Scientist: The starting design is a nanobody against a Clostridium carbonic anhydrase, with both chains numbered sequentially.

The target is MTNVEGWEIRFSSDTSILRNISSERRNELKDGQNPYAVIVSCSDSRVTPTTIFNAGLGEIFDVRLAGNVVDDEALGSIEYAVEHLNTPLVVVMGHESCGAVTATYNEVIKGEKVTGNMESFVEKITPSINKEGTVDDAIHTNIDRVVQEISEDEAIKTLIQQGKIKVVGAYYNLDGVVNFNE

The nanobody is QVQLQESGGGLVQAGGSLRLSCAASGRTSSTLFYGWFRQAPGKEREFVAAVLVIVNKPYYADSVKGRFTISRDNAKNTVFLQMNSLKPEDTAVYYCAGADPLGGPFRAANYDYWGKGTQVTVSS

Predicted complex (target, then binder):
Amino acid sequence: MTNVEGWEIRFSSDTSILRNISSERRNELKDGQNPYAVIVSCSDSRVTPTTIFNAGLGEIFDVRLAGNVVDDEALGSIEYAVEHLNTPLVVVMGHESCGAVTATYNEVIKGEKVTGNMESFVEKITPSINKEGTVDDAIHTNIDRVVQEISEDEAIKTLIQQGKIKVVGAYYNLDGVVNFNE
Amino acid sequence: QVQLQESGGGLVQAGGSLRLSCAASGRTSSTLFYGWFRQAPGKEREFVAAVLVIVNKPYYADSVKGRFTISRDNAKNTVFLQMNSLKPEDTAVYYCAGADPLGGPFRAANYDYWGKGTQVTVSS
Repeated sequence: MTNVEGWEIRFSSDTSILRNISSERRNELKDGQNPYAVIVSCSDSRVTPTTIFNAGLGEIFDVRLAGNVVDDEALGSIEYAVEHLNTPLVVVMGHESCGAVTATYNEVIKGEKVTGNMESFVEKITPSINKEGTVDDAIHTNIDRVVQEISEDEAIKTLIQQGKIKVVGAYYNLDGVVNFNE
Repeated sequence: QVQLQESGGGLVQAGGSLRLSCAASGRTSSTLFYGWFRQAPGKEREFVAAVLVIVNKPYYADSVKGRFTISRDNAKNTVFLQMNSLKPEDTAVYYCAGADPLGGPFRAANYDYWGKGTQVTVSS
């Protein structure tokens, strides 16, 4: 029980099973929620923050869009959590082999244009594409740019300056490993 | 790795106070939570208190709110648990723990590093 000598990420070692999701927990939450973090992540079906972080009900506040970008509604959701719920941590989590970043890379580098409303996330990700870089380079740059965008929101910026919240980046490797950019 | 060493346990009368310390050493820069858990004989290890390091936000079990205070000395990399108004039911081995991932502060399974524990005995 006291053996904690290794770097083991609980999800990657298949030990992340017991989440607080019981009917008792659901009753506790009827009067409100108090999540310790907002997770801004991709909608990719392989990337589910509650599973990856072994989080029970009420513990994290999810904001998920393809490519872990933020629109007005995503920013409003983050503002709600940090201002109304007093959530102290915002994590922007990009991931290995992100389809939205790949599609954007292919448009910018290969001319393979997307259509319809996918243009909205392509437009947001395009500044992260480096002609001399890889898709993975773009994934990392996109995380940093989204962290910056959230941090520059006036309400969020004020809370950061007051030391009440922090916005950080993270990269999920699909094998279960999460690396924080701090 | 992160190594944790608790101190400050002992025998105290009901109504009394103790202050537990947890010295953290090693690669502590990635640690997101430090927590205190306790285990009474024949019972499961239970959450007592935790602090989210990056913003110094404390969390407490309902059974200890108002009586226990978690704090941190960043310069010495030490976490404290000030325990006031102690009751016999607070008798347990108290463990310091640290977590890198974001599984939350409340469940022992989400903590990656553990101390060896320190005994607290509250006499009636």

How does it sit?

Colleague: Its CDR3 loop lies against the target's Tyr36 and Phe53, with binder Arg107 forming a salt bridge to target Glu59. CDR2 covers a greasy patch around the target's Pro88 and Leu89. Every structure and outcome here is computed, and none is measured.

Scientist: How does binding shift with asparagine in place of Pro101, serine in place of Gly104 and tyrosine in place of Arg107, all in CDR3?

Colleague: It is predicted to shift upward, making this the baseline. The nanobody settles differently, and Ser104 and Tyr107 both hydrogen-bond to target Glu59, replacing the salt bridge. Ser104 also pairs backbones with target Phe53, while Tyr107 rests on Arg19 and Ala55. Asn101 makes no lasting contact, though no single replacement can be credited.

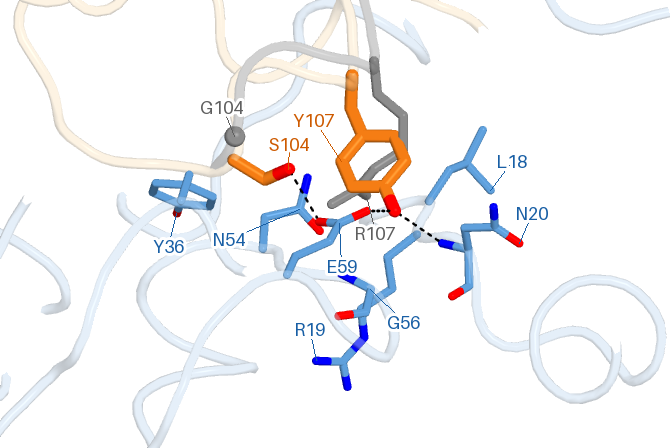
Replacements at 104 and 107, old side chains gray and new orange, near the target's Arg19, Tyr36 and Glu59 in blue. Only one of the repeated predictions is pictured each time, with dashes for its possible hydrogen bonds; only those that persist from model to model count as bonds in the text.

Scientist: Valine in place of Ile54 in CDR2, with methionine in place of Pro105: good idea or bad?

Colleague: Bad; predicted binding drops. Both keep their target partners, Lys166 and Tyr36, but Tyr107 loses its bond to target Glu59. Proline's rigidity may help hold the loop.

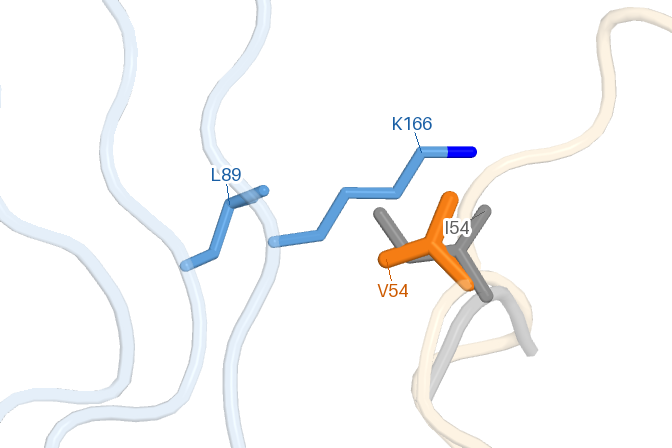
Valine in place of Ile54, near target Leu89 and Lys166.

Scientist: With tyrosine in place of Ile54, histidine in place of Tyr59 and phenylalanine in place of Tyr107, do we lose affinity?

Colleague: Yes, predicted affinity falls. Tyr54 reaches more hydrophobic surface, but the pose moves and His59 only grazes target Tyr36. Phe107, lacking a hydroxyl, cannot hydrogen-bond to target Glu59.

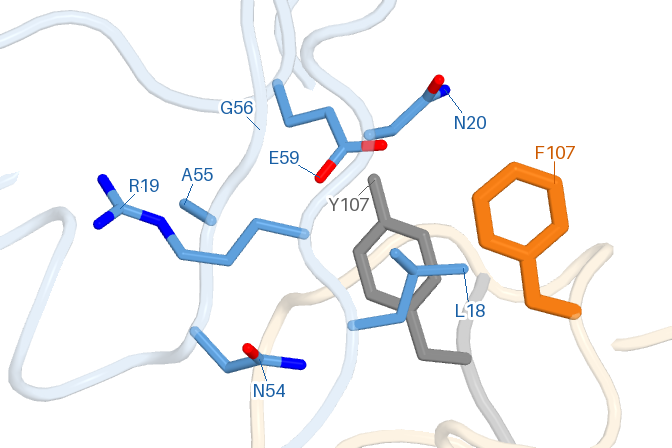
Phenylalanine in place of Tyr107, near target Leu18, Asn20 and Glu59.

Scientist: Would leucine in place of Gly103 be expected to raise or lower binding?

Colleague: Raise it, most likely, and it joins the baseline. Glycine hardly meets the target, whereas leucine lies against its Phe53 and Phe180, probably burying exposed aromatic surface.

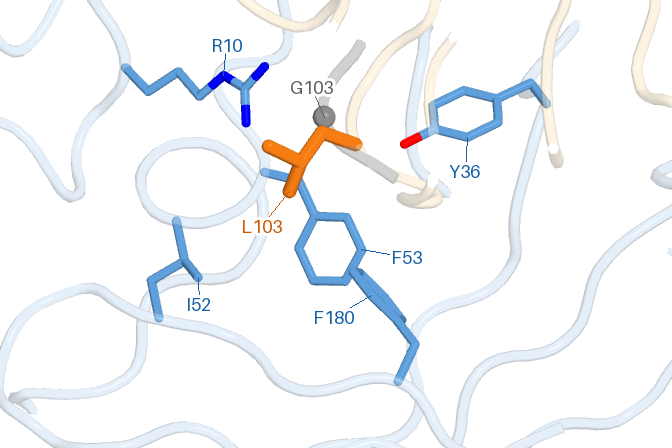
Leucine in place of Gly103, near target Phe53 and Phe180.

Scientist: Is threonine in place of Leu102, with asparagine in place of Asp112, beneficial?

Colleague: No, it is predicted to be highly detrimental, with no reliable pose. In the baseline, Leu102 touches the target's Leu89 and Phe180, and Asp112 forms a salt bridge with its Arg10. Losing either the greasy bulk or the charge could be responsible.

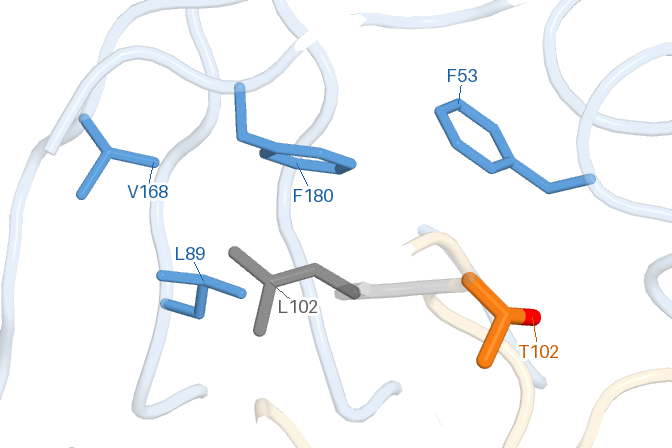
Threonine in place of Leu102, with target Phe53, Leu89 and Phe180.

Scientist: What affinity change is expected for valine in place of Leu103?

Colleague: A large predicted decrease. Valine keeps target Phe53 but misses Phe180. It is shorter and branches nearer the backbone, which may also cramp the loop.

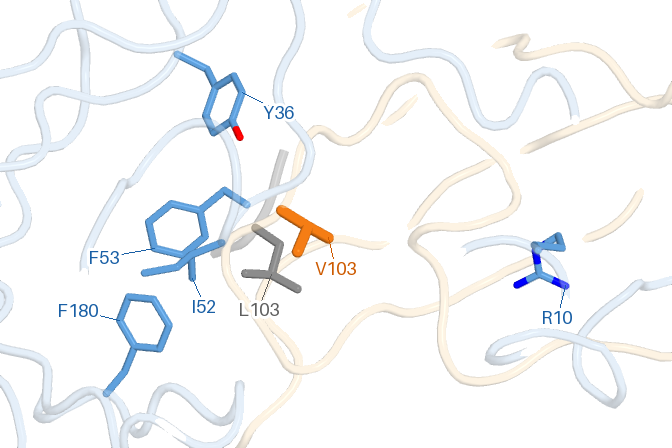
Valine in place of Leu103, near target Phe53 and Phe180.

Scientist: How does binding shift if that valine comes with leucine in place of Pro105 and tyrosine in place of Asn110?

Colleague: Sharply downward in the prediction, and the placement becomes uncertain. Valine is already costly alone, and this variant also removes the asparagine that hydrogen-bonds to target Asn54.

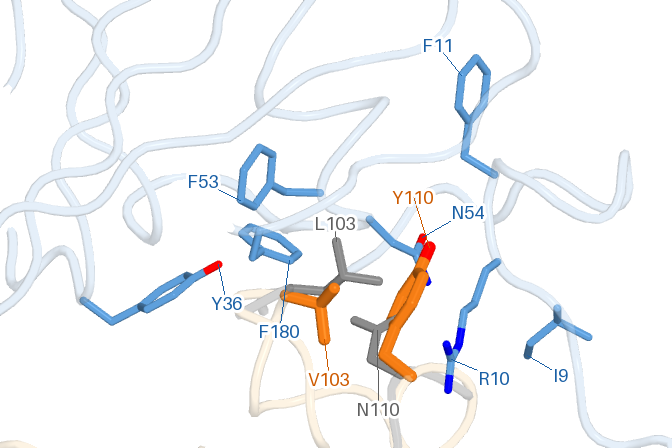
Replacements at 103 and 110, overlaid on the baseline pose near target Arg10, Phe53 and Asn54.

Scientist: Is arginine in place of Tyr59 a good idea?

Colleague: Neither good nor bad; predicted binding holds steady, so tyrosine stays. Arginine still leans on target Tyr36 and bonds to the backbone of Asn34 and Pro35, but two hydrogen bonds disappear elsewhere, perhaps cancelling the gain.

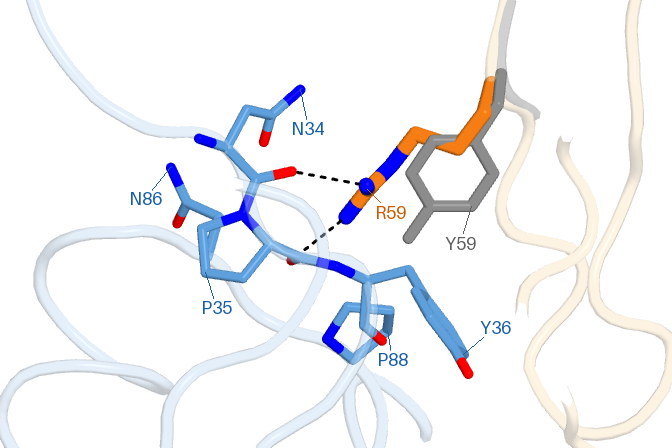
Arginine in place of Tyr59, near target Asn34, Pro35 and Tyr36.

Scientist: Do we lose affinity with tryptophan in place of both Leu102 and Tyr107, plus leucine in place of Ser104?

Colleague: Yes, predicted affinity falls steeply, and no dependable pose emerges. All three add bulk, and both hydroxyls available to target Glu59 are gone. Crowding is plausible, but the causes cannot be separated.

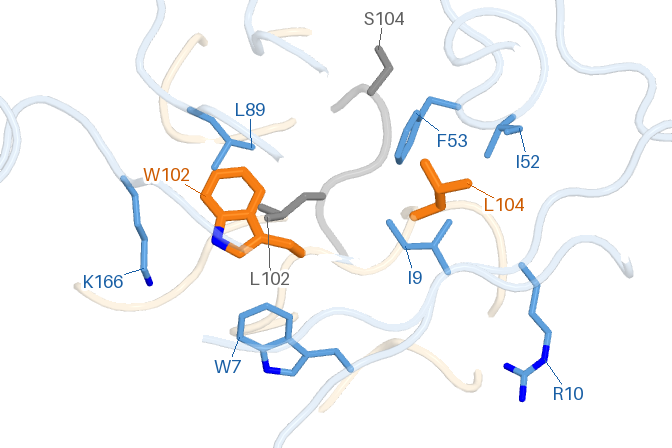
Replacements at 102 and 104, with target Ile9, Phe53 and Leu89.

Scientist: Would serine in place of both Phe33 and Leu52, with threonine in place of Ser104, raise or lower binding?

Colleague: Lower it greatly, according to the prediction, with no convincing fit. Phe33 in CDR1 and Leu52 in CDR2 cover the target's Tyr36 and Pro88, which serines are probably too small to do. Threonine's extra methyl could also interfere.

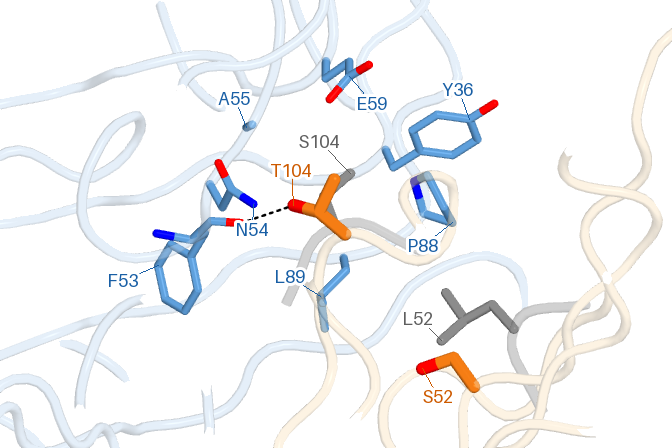
Replacements at 52 and 104, with target Tyr36, Glu59 and Pro88.

Scientist: Can glutamine in place of Ser104, aspartate in place of Tyr107 and glycine in place of Ala109 be regarded as beneficial?

Colleague: No, the predicted harm is severe and the pose unreliable. Aspartate would bring negative charge toward target Glu59, glutamine may not fit serine's space, and glycine could loosen the loop.

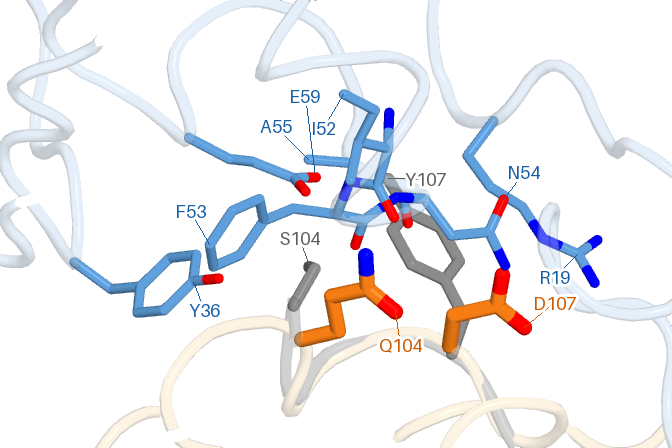
Replacements at 104 and 107, overlaid on the baseline pose near target Arg19, Tyr36 and Glu59.

Scientist: What change is expected for glutamine in place of Val55 in CDR2?

Colleague: A decrease in predicted affinity. Glutamine keeps valine's contacts and adds hydrogen bonds to the backbone of target Pro88 and Lys164. Those may not repay the cost of taking a flexible polar group out of water.

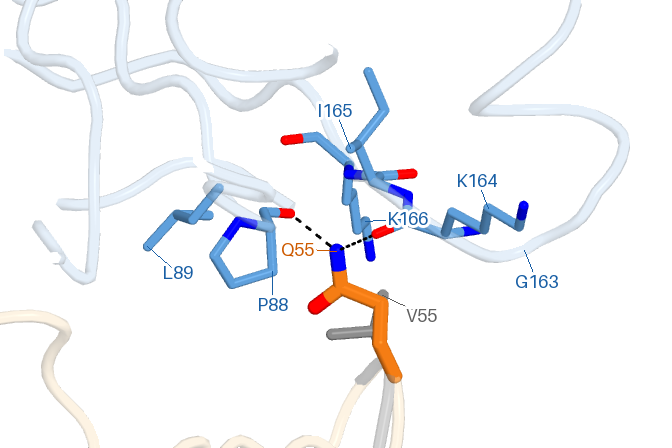
Glutamine in place of Val55, near target Pro88, Lys164 and Ile165.

Scientist: How does binding shift with leucine in place of Pro105 and phenylalanine in place of Tyr107?

Colleague: Far downward, as modelled, without a trustworthy pose. The proline against target Tyr36 and the hydroxyl beside Glu59 vanish together, so either could matter.

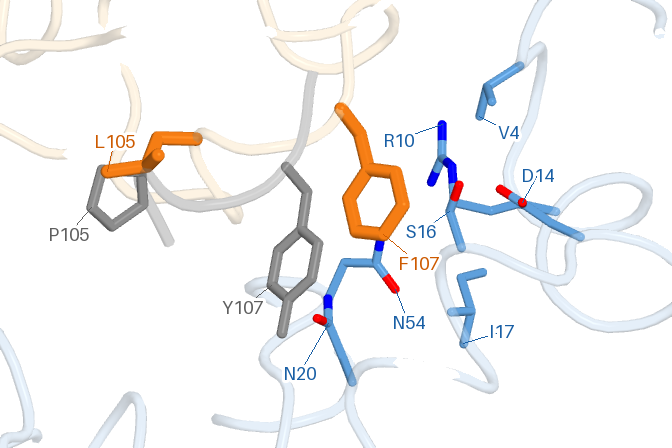
Replacements at 105 and 107, with target Arg10, Asn20 and Asn54.

Scientist: Arginine in place of Phe106: good idea or bad?

Colleague: Bad; predicted binding drops sharply. Phenylalanine lies against target Glu59, while arginine scarcely reaches it despite the opposite charge. Ser104 also loses packing, suggesting that the ring supports the loop.

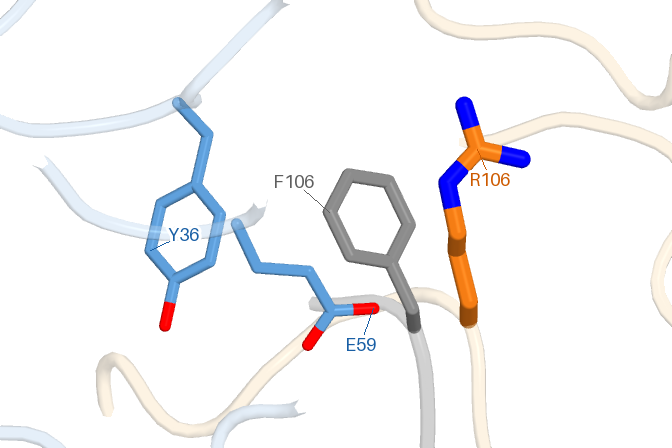
Arginine in place of Phe106, near target Tyr36 and Glu59.

Scientist: Do we lose affinity with tryptophan in place of Phe106, arginine in place of Tyr107 and isoleucine in place of Ala109?

Colleague: No, predicted affinity is about the same, and the baseline stands. Trp106 touches the target's Tyr36 and Glu59, and Arg107 restores the salt bridge. Ile109 meets target Glu8 but loses alanine's backbone bond to Arg10, so gains and losses may balance.

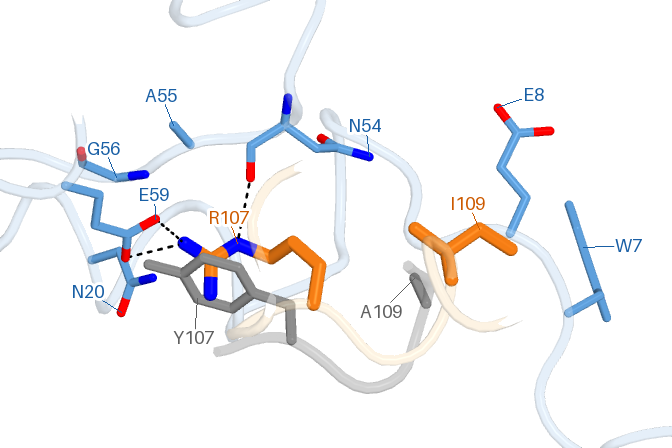
Replacements at 107 and 109, near target Glu8, Asn54 and Glu59.

Scientist: Would phenylalanine in place of Lys57 in CDR2, with proline in place of Ala108, raise or lower binding?

Colleague: Raise it, the prediction says, and both enter the baseline. Phe57 gives up lysine's hydrogen bond to target Asn86 but stays on Pro88, a natural partner for an aromatic ring. Pro108 has no consistent contact and might stiffen CDR3. Either could account for the gain.

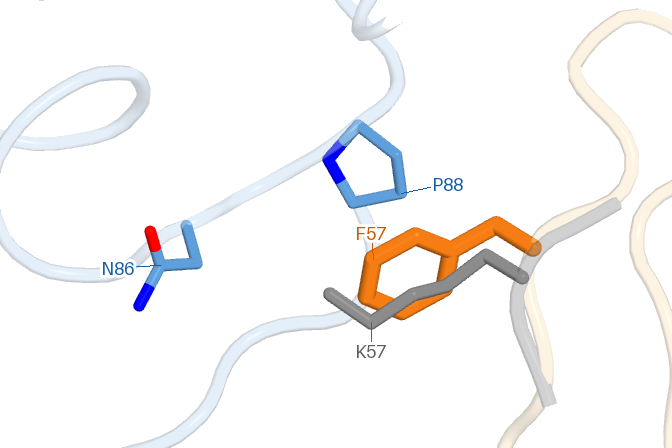
Phenylalanine in place of Lys57, near target Asn86 and Pro88.

Scientist: Is glutamate in place of Val55 beneficial?

Colleague: No, it is predicted to be very detrimental. It keeps touching target Lys166, without a salt bridge, and loses Ile165. Together with the glutamine result, this suggests a preference for a nonpolar side chain.

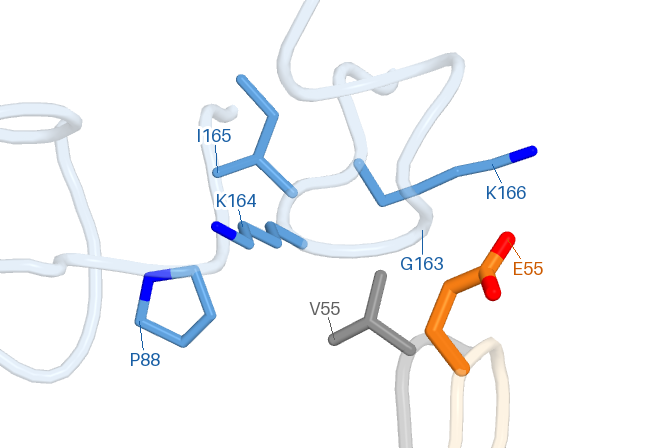
Glutamate in place of Val55, near target Ile165 and Lys166.

Scientist: What change is expected for tryptophan in place of Leu102 alone?

Colleague: A large predicted decrease. The nanobody adopts a different pose, with tryptophan leaving target Leu89 for Ile9 and Phe53 while retaining Phe180. The ring is probably too big for leucine's spot.

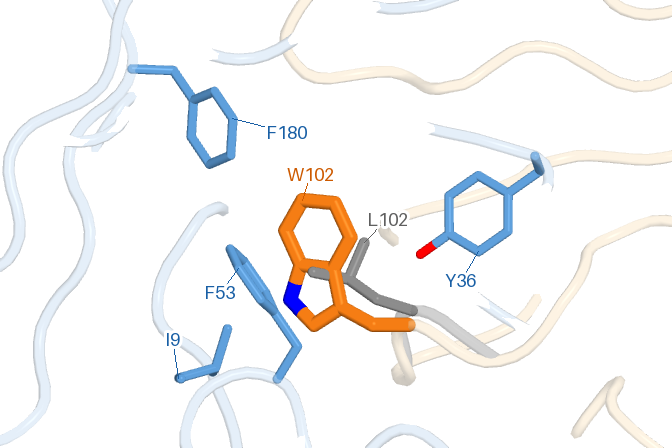
Tryptophan in place of Leu102, with the baseline overlaid on the variant's pose near target Ile9, Phe53 and Phe180.

Scientist: Which design comes out best?

Colleague: The one carrying Phe57, Asn101, Leu103, Ser104, Tyr107 and Pro108. It is predicted to bind far better than the start, with a confidently modelled interface.

Its sequence is QVQLQESGGGLVQAGGSLRLSCAASGRTSSTLFYGWFRQAPGKEREFVAAVLVIVNFPYYADSVKGRFTISRDNAKNTVFLQMNSLKPEDTAVYYCAGADNLLSPFYPANYDYWGKGTQVTVSS

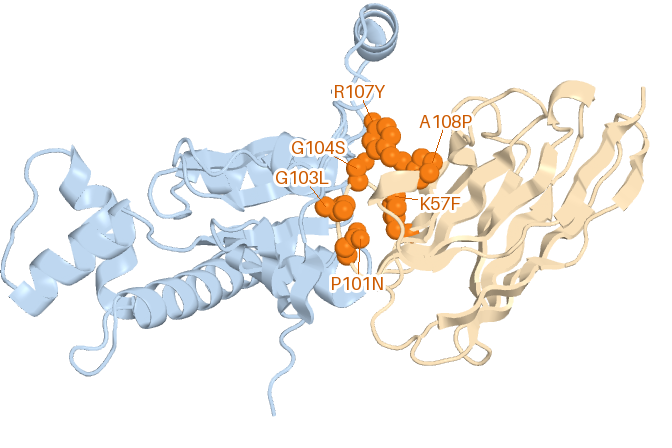
The whole complex, target pale blue and binder pale orange, with side chains that differ from the start as orange spheres.

Scientist: So what does this target want from a binder?

Colleague: The predictions favor leucines at binder positions 102 and 103, over the target's Phe53, Leu89 and Phe180. Size matters, since tryptophan at 102 and valine at 103 each fare badly alone.

Around the target's Tyr36 and Glu59, they favor an aromatic ring at 106 and a hydrogen-bond donor at 107, either tyrosine or, in one combination, arginine. Ser104, Pro105, Asn110 and Asp112 look worth keeping, although the evidence comes from combined replacements.

In CDR2, they favor nonpolar side chains along the target's Pro88 and Ile165, particularly valine at 55 and possibly phenylalanine at 57. They argue against glutamine or glutamate at 55, arginine at 106, and assuming that extra hydrogen bonds or a nearby opposite charge will make up for a poorer fit.